# Fitting an antibody to the surface of a ferredoxin

The target, a ferredoxin from the Terrabacteria group: MGDDRQSSTGRFRLWIDDACITACQCVLIDPELFGFDDDGVTVVLVDEVPGDKLPSASAAVDNCPIGAIHLDPTPHV

The starting binder, an antibody Fv: VH: QVQLVQSGAEVKKPGSSVKVSCKASGGSFSNSAIIWVRQAPGQGLEWMGRIIPLPGDTNYAQKFQGRVTITADKSTTTAYMELSSLRSEDTAVYYCARIPLTPEEAGKQDWGQGTLVTVSS VL: DIQMTQSPSTLSASVGDRVTITCRASQSIYDYLAWYQQKPGKAPKLLIYKASSLRSGVPSRFSGSGSGTEFTLTISSLQPDDFATYYCQQYFSGTDTFGQGTKLEIK

The predicted pose of the binder on its target:
């Protein structure tokens, strides 16, 4: 269930691609990682996912029915 | 600190509709989800649906899809739940609750007092 | 919708007892599980969110544990105020669900 990402030895980026129509459930799941902008559009609130939030980020990826939420290792530093 | 005040009890005939209001005061409405939960006499809690007023997003339990409509009016900080095609099984106390969507308010839920809706023929 | 199954349905216990109520989800909900207490004629009261986070003002004798599909609520030393009905609720999916409830009665 994404348990290996809880090791948090690397740096991870969370982002929402253009396929996402609404991602409102992820704000309910983790309001520290996701929020709404002034227009009510769901946005990611962090540049990098804190290690202790990797389980929440993984849950958001798994919960998205269209696969629009992504959790990737950062390609550079 | 936040109060949710619901509209009063109603007696309805089968086949009609009911619209219950839930007015929030003393706190933020926009940074919240409003959920609706009912409880038939002697029965457990049943989640009906929710709205997130800022984007206007709604989700409904599958059982109520097609019969329930949840709306919100940000200018009056009031949410509404309308249930149509009422049956005797819809006799219940209907609750609204505010779920904060900000991390500093985690765990700070507010519940309305409940609205008894009685459906009798 | 994700099904939540509580056990037991009714639990008889005495003041001072340690009691455990369990809740099982039909699929993984990670740790997005809340526990509620309800007394007759009153709205439900949140006790625990995120499986194990105690709401401010809830006595420390209440604790929650579990993740994935199996969850427990424990009351370490039962007090008279704790006789009530307890519900688990998942909030992982877009359509939340409650367990059937566990009525905790005085023995």
């Amino acid at each position: 269930m994404g348990d290996d990402r809880q090791s948090s030895t690397g740096r991870f980026r969370l982002w929402i691609d253009d396929a996402c129509i609404t991602a409102c459930q992820c704000v309910l799941i983790d309001p520290e990682l996701f929020g709404f902008d002034d227009d009510g559009v769901t946005v990611v609130l962090v540049d990098e996912v804190p290690g202790d939030k990797l389980p929440s980020a993984s849950a958001a990826v798994d919960n998205c029915p269209i696969g629009a939420i992504h959790l990737d290792p950062t390609p550079h530093v | 600190q936040v109060q949710l005040v619901q509209s009063g009890a109603e007696v309805k005939k089968p086949g009609s509709s009911v619209k219950v209001s839930c007015k929030a005061s003393g706190g933020s409405f926009s940074n919240s989800a409003i959920i609706w939960v009912r409880q038939a006499p002697g029965q457990g809690l049943e989640w009906m649906g929710r709205i997130i007023p800022l984007p206007g997003d709604t989700n409904y339990a599958q059982k109520f899809q097609g019969r329930v409509t949840i709306t919100a009016d940000k200018s009056t900080t009031t949410a509404y739940m309308e249930l149509s095609s009422l049956r005797s099984e819809d006799t219940a106390v209907y609750y609204c609750a505010r779920i904060p969507l900000t991390p500093e308010e985690a765990g700070k839920q507010d519940w309305g007092q409940g609205t008894l809706v009685t459906v009798s023929s | 919708d994700i099904q939540m199954t509580q056990s037991p349905s009714t639990l008889s216990a005495s003041v001072g007892d340690r009691v455990t109520i369990t809740c099982r989800a039909s699929q993984s909900i990670y740790d997005y599980l809340a526990w509620y207490q309800q007394k007759p004629g009153k709205a439900p009261k949140l006790l625990i969110y995120k499986a194990s986070s105690l709401r401010s003002g809830v006595p420390s004798r209440f604790s929650g544990s579990g993740s994935g599909t199996e969850f427990t609520l424990t009351i370490s030393s039962l007090q008279p105020d704790d006789f009530a009905t307890y519900y688990c609720q998942q909030y992982f999916s877009g359509t939340d669900t409650f367990g059937q409830g566990t009525k905790l009665e005085i023995k």

The site centered on a short helix carrying the target's C24, Q25, V27, L28 and I29. The antibody's heavy domain (VH) covered part of this helix, along with F36 and a loop containing P31 and the acidic D30 and E32. The light domain (VL) reached from Q25 and I29 to a second helix bearing S56, A59, D62 and N63.

Binder residues are always marked VH or VL here, and unmarked residues belong to the target. Numbering is sequential along each chain. Every structure and binding effect was computed, not measured. Each step mutated the baseline, meaning the best design so far.

## CDR-L1, CDR-L3 and CDR-H3

Step 1 was VL Y30->E + VL S93->D. The tyrosine, in CDR-L1, lay against A59 and D62 and hydrogen-bonded to D62, while the serine, in CDR-L3, bonded to Q25 through its backbone. The predicted interaction with the target suffered, and the pair was dropped. The variant could not be placed reliably. New negative charge near the acidic D62 was a plausible cause, but the two mutations were not tested separately.

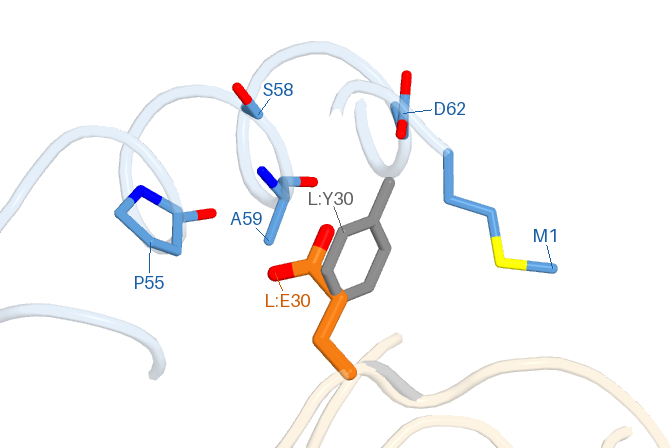
VL Y30->E laid onto the earlier design's pose, with the old side chain gray, the new one orange, and target residues P55, S58, A59 and D62 blue. Throughout, dashed lines are the polar contacts of just the one model drawn; the text counts only contacts that most of the models share.

Step 2, VL D96->P, replaced a CDR-L3 aspartate that only grazed Q25. Predicted recognition of the target was poorer than in the baseline, so the aspartate stayed. Proline restricts the backbone and may have altered the loop in this design, though there was no dependable structure to show it.

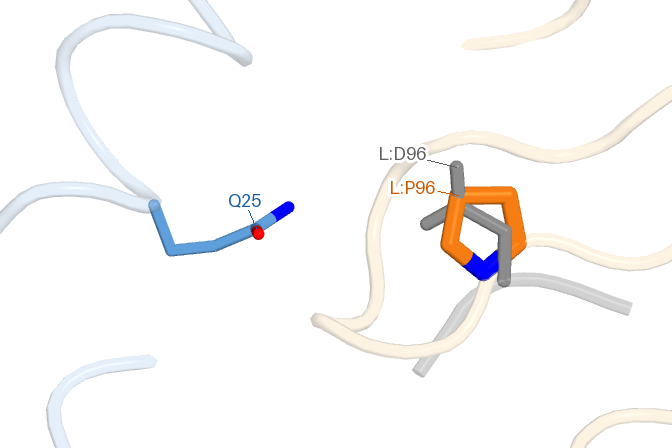
VL D96->P beside the target's Q25.

Step 3, VH P103->I, changed a CDR-H3 proline that rested on P31 and E32. The complex was expected to form less readily, and the mutation was discarded. The binding geometry was too uncertain to interpret. Isoleucine branches right next to the backbone, which may have been awkward in this loop.

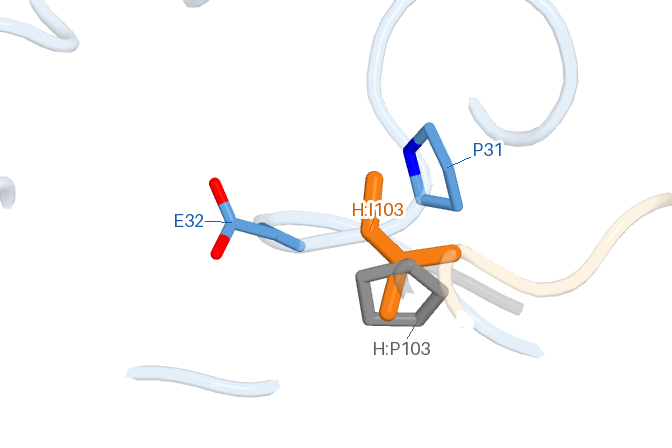
VH P103->I with the target's P31 and E32.

## Along the two helices

Step 4 combined VH D57->Y + VL Y32->M. The CDR-H2 aspartate touched C24, and the CDR-L1 tyrosine covered I29 and A59 while hydrogen-bonding to S56. The modelled interaction was essentially unaffected, and the baseline stood.

VH Y57 still touched C24, but VL M32 kept only I29. Elsewhere, VL Y30 gained S58, while VH I52 lost L28, VH L54 lost F36 and VH P55 lost C24. Both mutations may have been tolerated, or their effects may have cancelled.

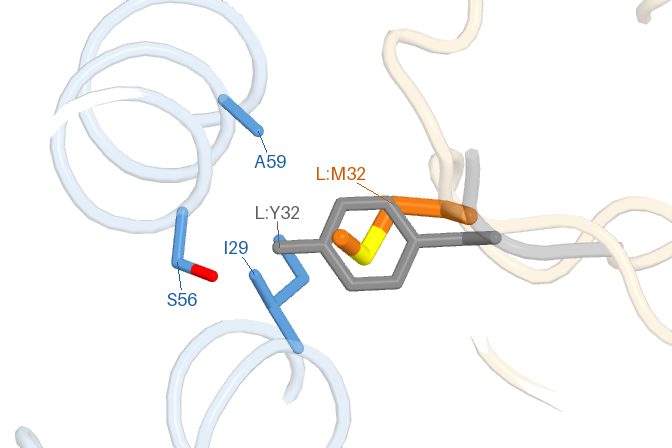
VL Y32->M near the target's I29, S56 and A59.

Step 5, VL Y30->F, kept the ring that lay on A59 and D62 but removed its hydroxyl, the likely hydrogen-bond partner of D62. Computed recognition fell below that of the baseline, and the tyrosine was retained. No trustworthy pose emerged, so it was only a guess that the starting interface relied on this bond to position the loop.

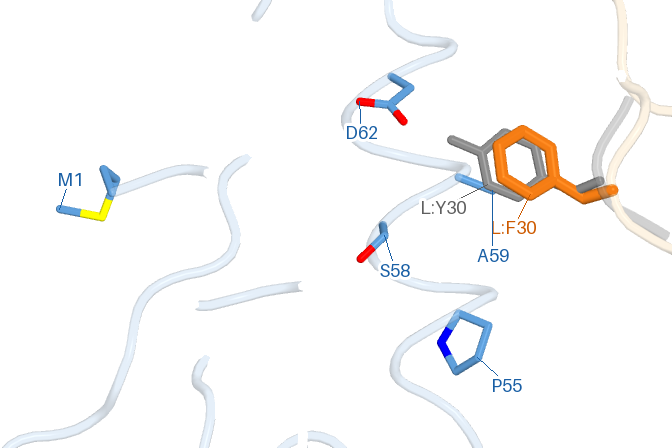
VL Y30->F with the target's P55, S58, A59 and D62.

Step 6 was VL F92->H. This CDR-L3 phenylalanine nestled against I29, A59 and N63, and its backbone bonded to Q25. With histidine there, the complex was predicted to form less readily, and the change was rejected. Its contacts could not be established, but a smaller, more polar ring would probably cover the nonpolar I29 and A59 less well.

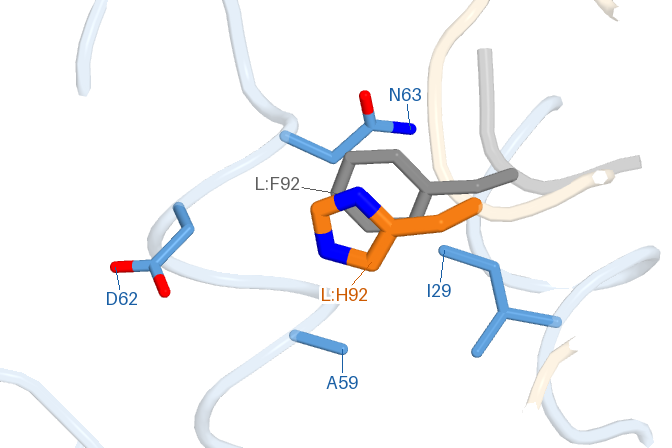
VL F92->H among the target's I29, A59, D62 and N63.

Step 7, VL F92->Y, added a hydroxyl to the same ring over I29, A59 and N63. The predicted interaction benefited, and this variant became the baseline.

The tyrosine preserved that packing and made backbone-involving hydrogen bonds with A59 and N63, in place of the bond to Q25. Nearby, VL Y32 switched its hydrogen bond from S56 to D30 and VL Y91 met I29, although VH I52 lost L28. The position seemed to suit a full-sized aromatic ring whose polar tip could reach the target's backbone.

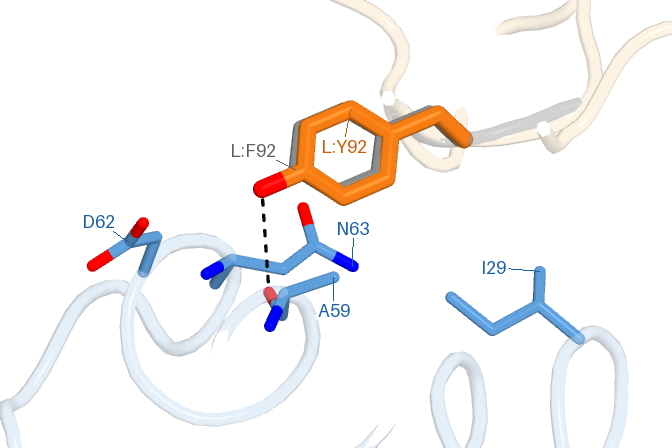
VL F92->Y among the target's I29, A59, D62 and N63.

Step 8, VH D57->V, replaced the aspartate beside C24. Predicted recognition was far poorer than in the baseline, and valine was not kept. The variant had no convincing placement on the target. Since tyrosine had passed here in step 4, albeit with a partner mutation, lost charge alone seemed an incomplete explanation. Valine's branching near the backbone may have distorted CDR-H2.

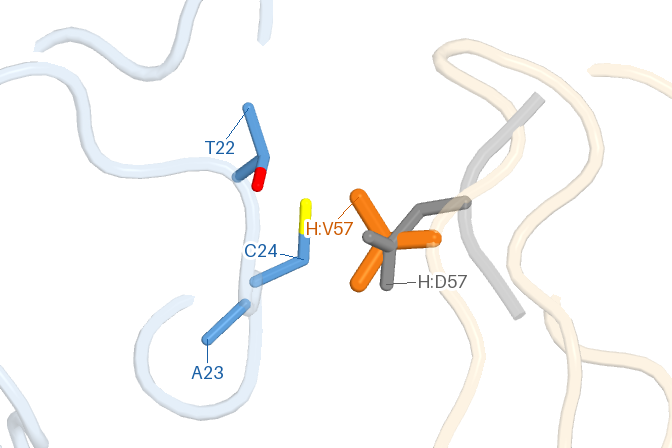
VH D57->V next to the target's T22, A23 and C24.

Step 9 was VL Y32->I. By now this tyrosine contacted I29, D30 and A59, with a hydrogen bond to D30. The complex was expected to form more readily, and the isoleucine joined the baseline.

VL I32 kept just the nonpolar partners, I29 and A59. Across the interface, VH R50 gained L28, VH A106 gained E32, and VH P103 exchanged P31 for L45. VH L54 lost F36, and VL K50 lost a bond to S56. A compact hydrophobic side chain probably bridged the helices well and let VH settle differently. The methionine in step 4 had reached only I29.

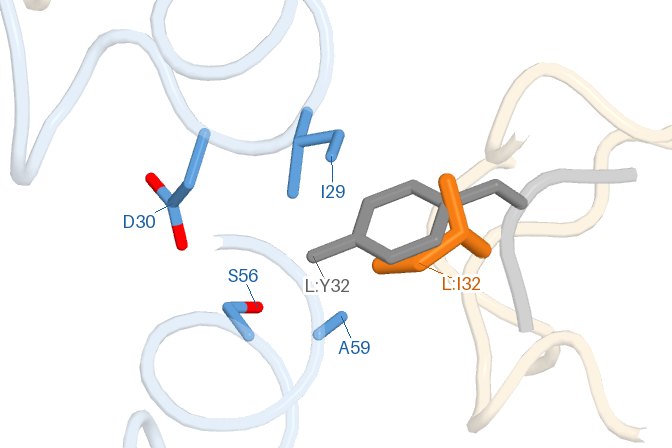
VL Y32->I with the target's I29, D30, S56 and A59.

## The VH loops and the CDR-L1 edge

Step 10 paired VH R50->L + VH P103->L. The CDR-H2 arginine hydrogen-bonded to Q25 and leaned on L28, while the proline met E32 and L45. The computed interaction suffered badly, and neither mutation was carried forward.

VH L50 hardly reached L28 and offered no bond to Q25, and VH L103 kept only E32. VH L54 and VH P55 both lost G40, though VH L101 gained F36. Losing arginine's reach or proline's rigidity could have been responsible, and this pairing could not distinguish them.

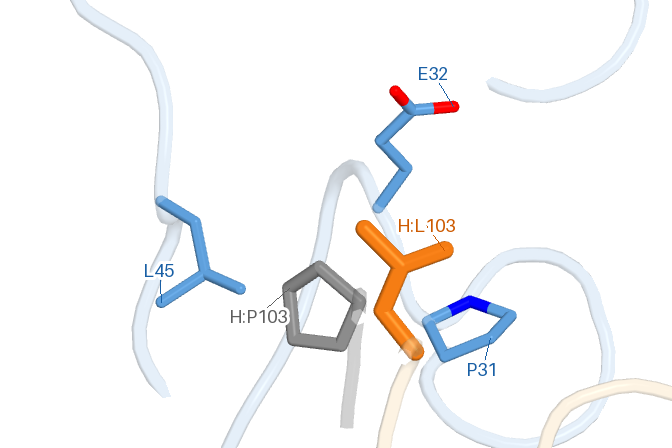
VH P103->L near the target's P31, E32 and L45.

Step 11 applied VL Y30->F to the current baseline, where the tyrosine lay along S58, A59 and D62 and bonded to D62. Predicted recognition was about equal to that of the baseline, which stayed unchanged.

Phenylalanine kept the packing but lost the hydrogen bond, and VL Y92 bonded to D62 instead. That tyrosine had been absent in step 5, which may explain why the same mutation had been costly then.

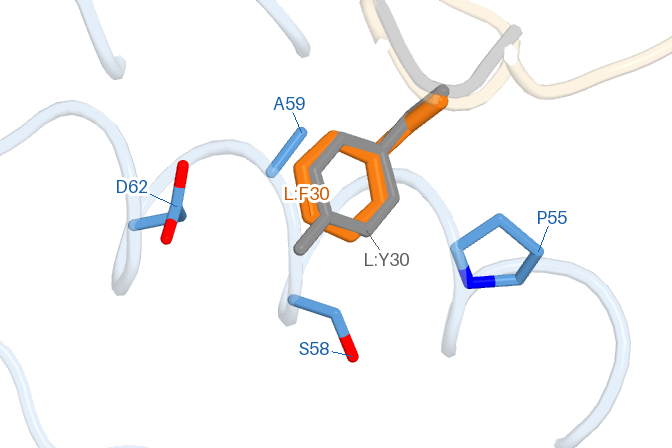
VL Y30->F alongside the target's P55, S58, A59 and D62.

Step 12 was VH A106->R + VL Y30->V. The CDR-H3 alanine touched E32, and the tyrosine still spanned S58, A59 and D62. The modelled complex formed less readily, so the pair was set aside.

The arginine made salt bridges with D30 and E32 and bonded to the I29 backbone, but it also approached the positive K53. Meanwhile, VL K50 lost its own bridge to D30, moved away from K53 and bonded to the D52 backbone. VL V30 touched P55 and A59 but no longer D62. The arginine may merely have displaced an existing partner of D30, or the missing ring may have outweighed its gains.

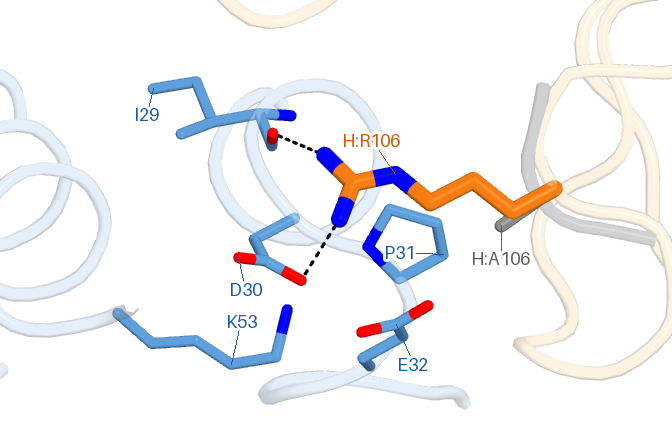
VH A106->R with the target's I29, D30, P31, E32 and K53.

Step 13 combined VH N31->R + VL D96->P. The CDR-H1 asparagine had no consistent contact with the target, and the aspartate only brushed Q25. The predicted interaction benefited, and both mutations entered the baseline.

VH R31 hydrogen-bonded to the backbone of F36 and D37 and formed a salt bridge with D38, while VL P96 made no lasting contact. VH L101 gained F36 and the VL S93 backbone bonded to Q25, as VH R50 lost its Q25 bond and VL Y91 lost I29. An arginine reaching a fresh acidic patch was an attractive explanation, especially since the proline alone had hurt in step 2. But that was on an earlier baseline, and the arginine was never tried alone, so the credit belonged to the pair.

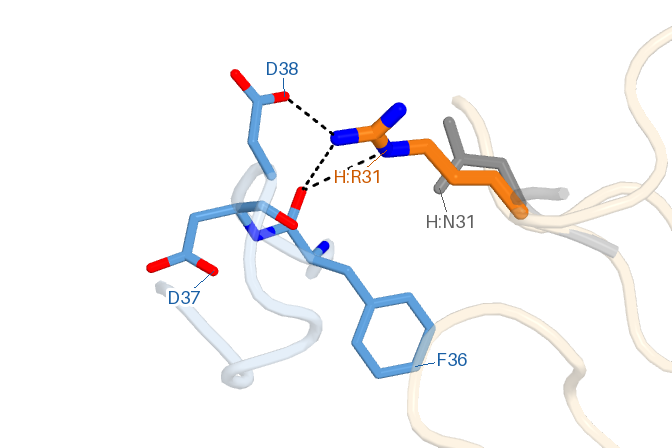
VH N31->R beside the target's F36, D37 and D38.

## The CDR-H3 prolines

Step 14, VH P100->E, changed a proline that just skimmed P31. Computed recognition roughly matched the baseline, and the proline stayed. Glutamate was equally marginal against P31, and VH L101 lost F36. This side chain probably sat too far from the target to matter much.

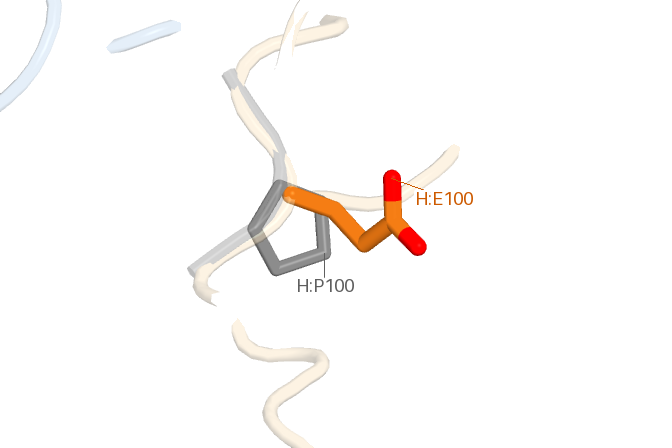
VH P100->E, with no target residue close enough to be drawn.

Step 15, VH P103->R, replaced the proline lying against E32 and L45. The complex was predicted to form about as readily, and the baseline was retained. Arginine touched E32 without forming a salt bridge, and it lost L45. A nearby opposite charge was apparently not enough to bring a gain.

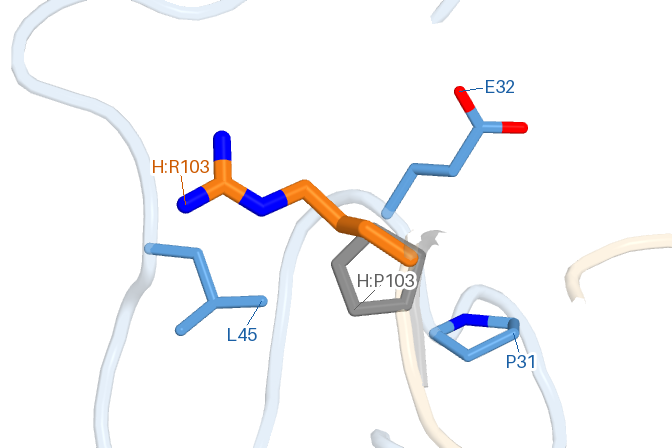
VH P103->R with the target's P31, E32 and L45.

## The whole interface

The best design came from step 13 and carried VH N31->R + VL Y32->I + VL F92->Y + VL D96->P. Its predicted binding was far better than that of the starting antibody, with moderate confidence in the modelled interface.

Its sequence: VH: QVQLVQSGAEVKKPGSSVKVSCKASGGSFSRSAIIWVRQAPGQGLEWMGRIIPLPGDTNYAQKFQGRVTITADKSTTTAYMELSSLRSEDTAVYYCARIPLTPEEAGKQDWGQGTLVTVSS VL: DIQMTQSPSTLSASVGDRVTITCRASQSIYDILAWYQQKPGKAPKLLIYKASSLRSGVPSRFSGSGSGTEFTLTISSLQPDDFATYYCQQYYSGTPTFGQGTKLEIK

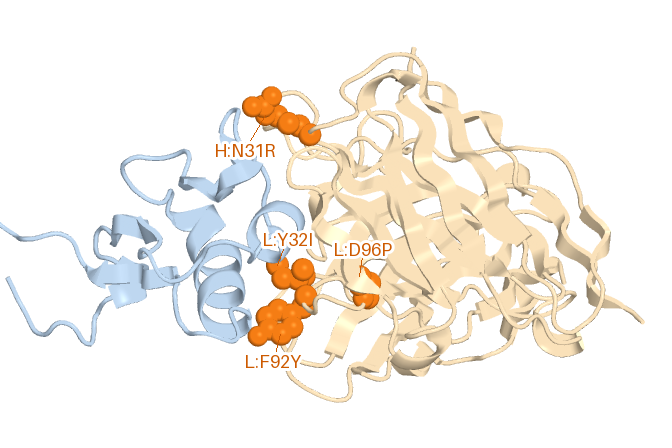
The final complex, with the target pale blue, the binder pale orange, and side chains that differ from the start as orange spheres.

On the VL side, the predictions favored a compact hydrophobic residue at VL 32 against I29 and A59, and a tyrosine at VL 92 to pack and hydrogen-bond around N63. They also favored an aromatic ring at VL 30, whose hydroxyl appeared dispensable only in the later design. The CDR-L3 backbone held Q25, and VL K50 paired with D30.

On the VH side, the favored design spread nonpolar residues (VH I52, VH L54, VH P55 and VH L101) over C24, V27, L28, F36 and G40. It kept VH R50 on L28, VH D57 on C24 and VH P103 on E32 and L45. An arginine at VH 31, introduced together with proline at VL 96, extended the interface to D38.

The predictions argued against histidine at VL 92, isoleucine at VH 103 and especially valine at VH 57. Among pairs, they disfavored acids at VL 30 and VL 93, arginine at VH 106 with valine at VL 30, and most strongly leucines at VH 50 and VH 103. Despite the site's acidity, added positive charge accompanied a predicted gain only where it found a partner the binder was not already using.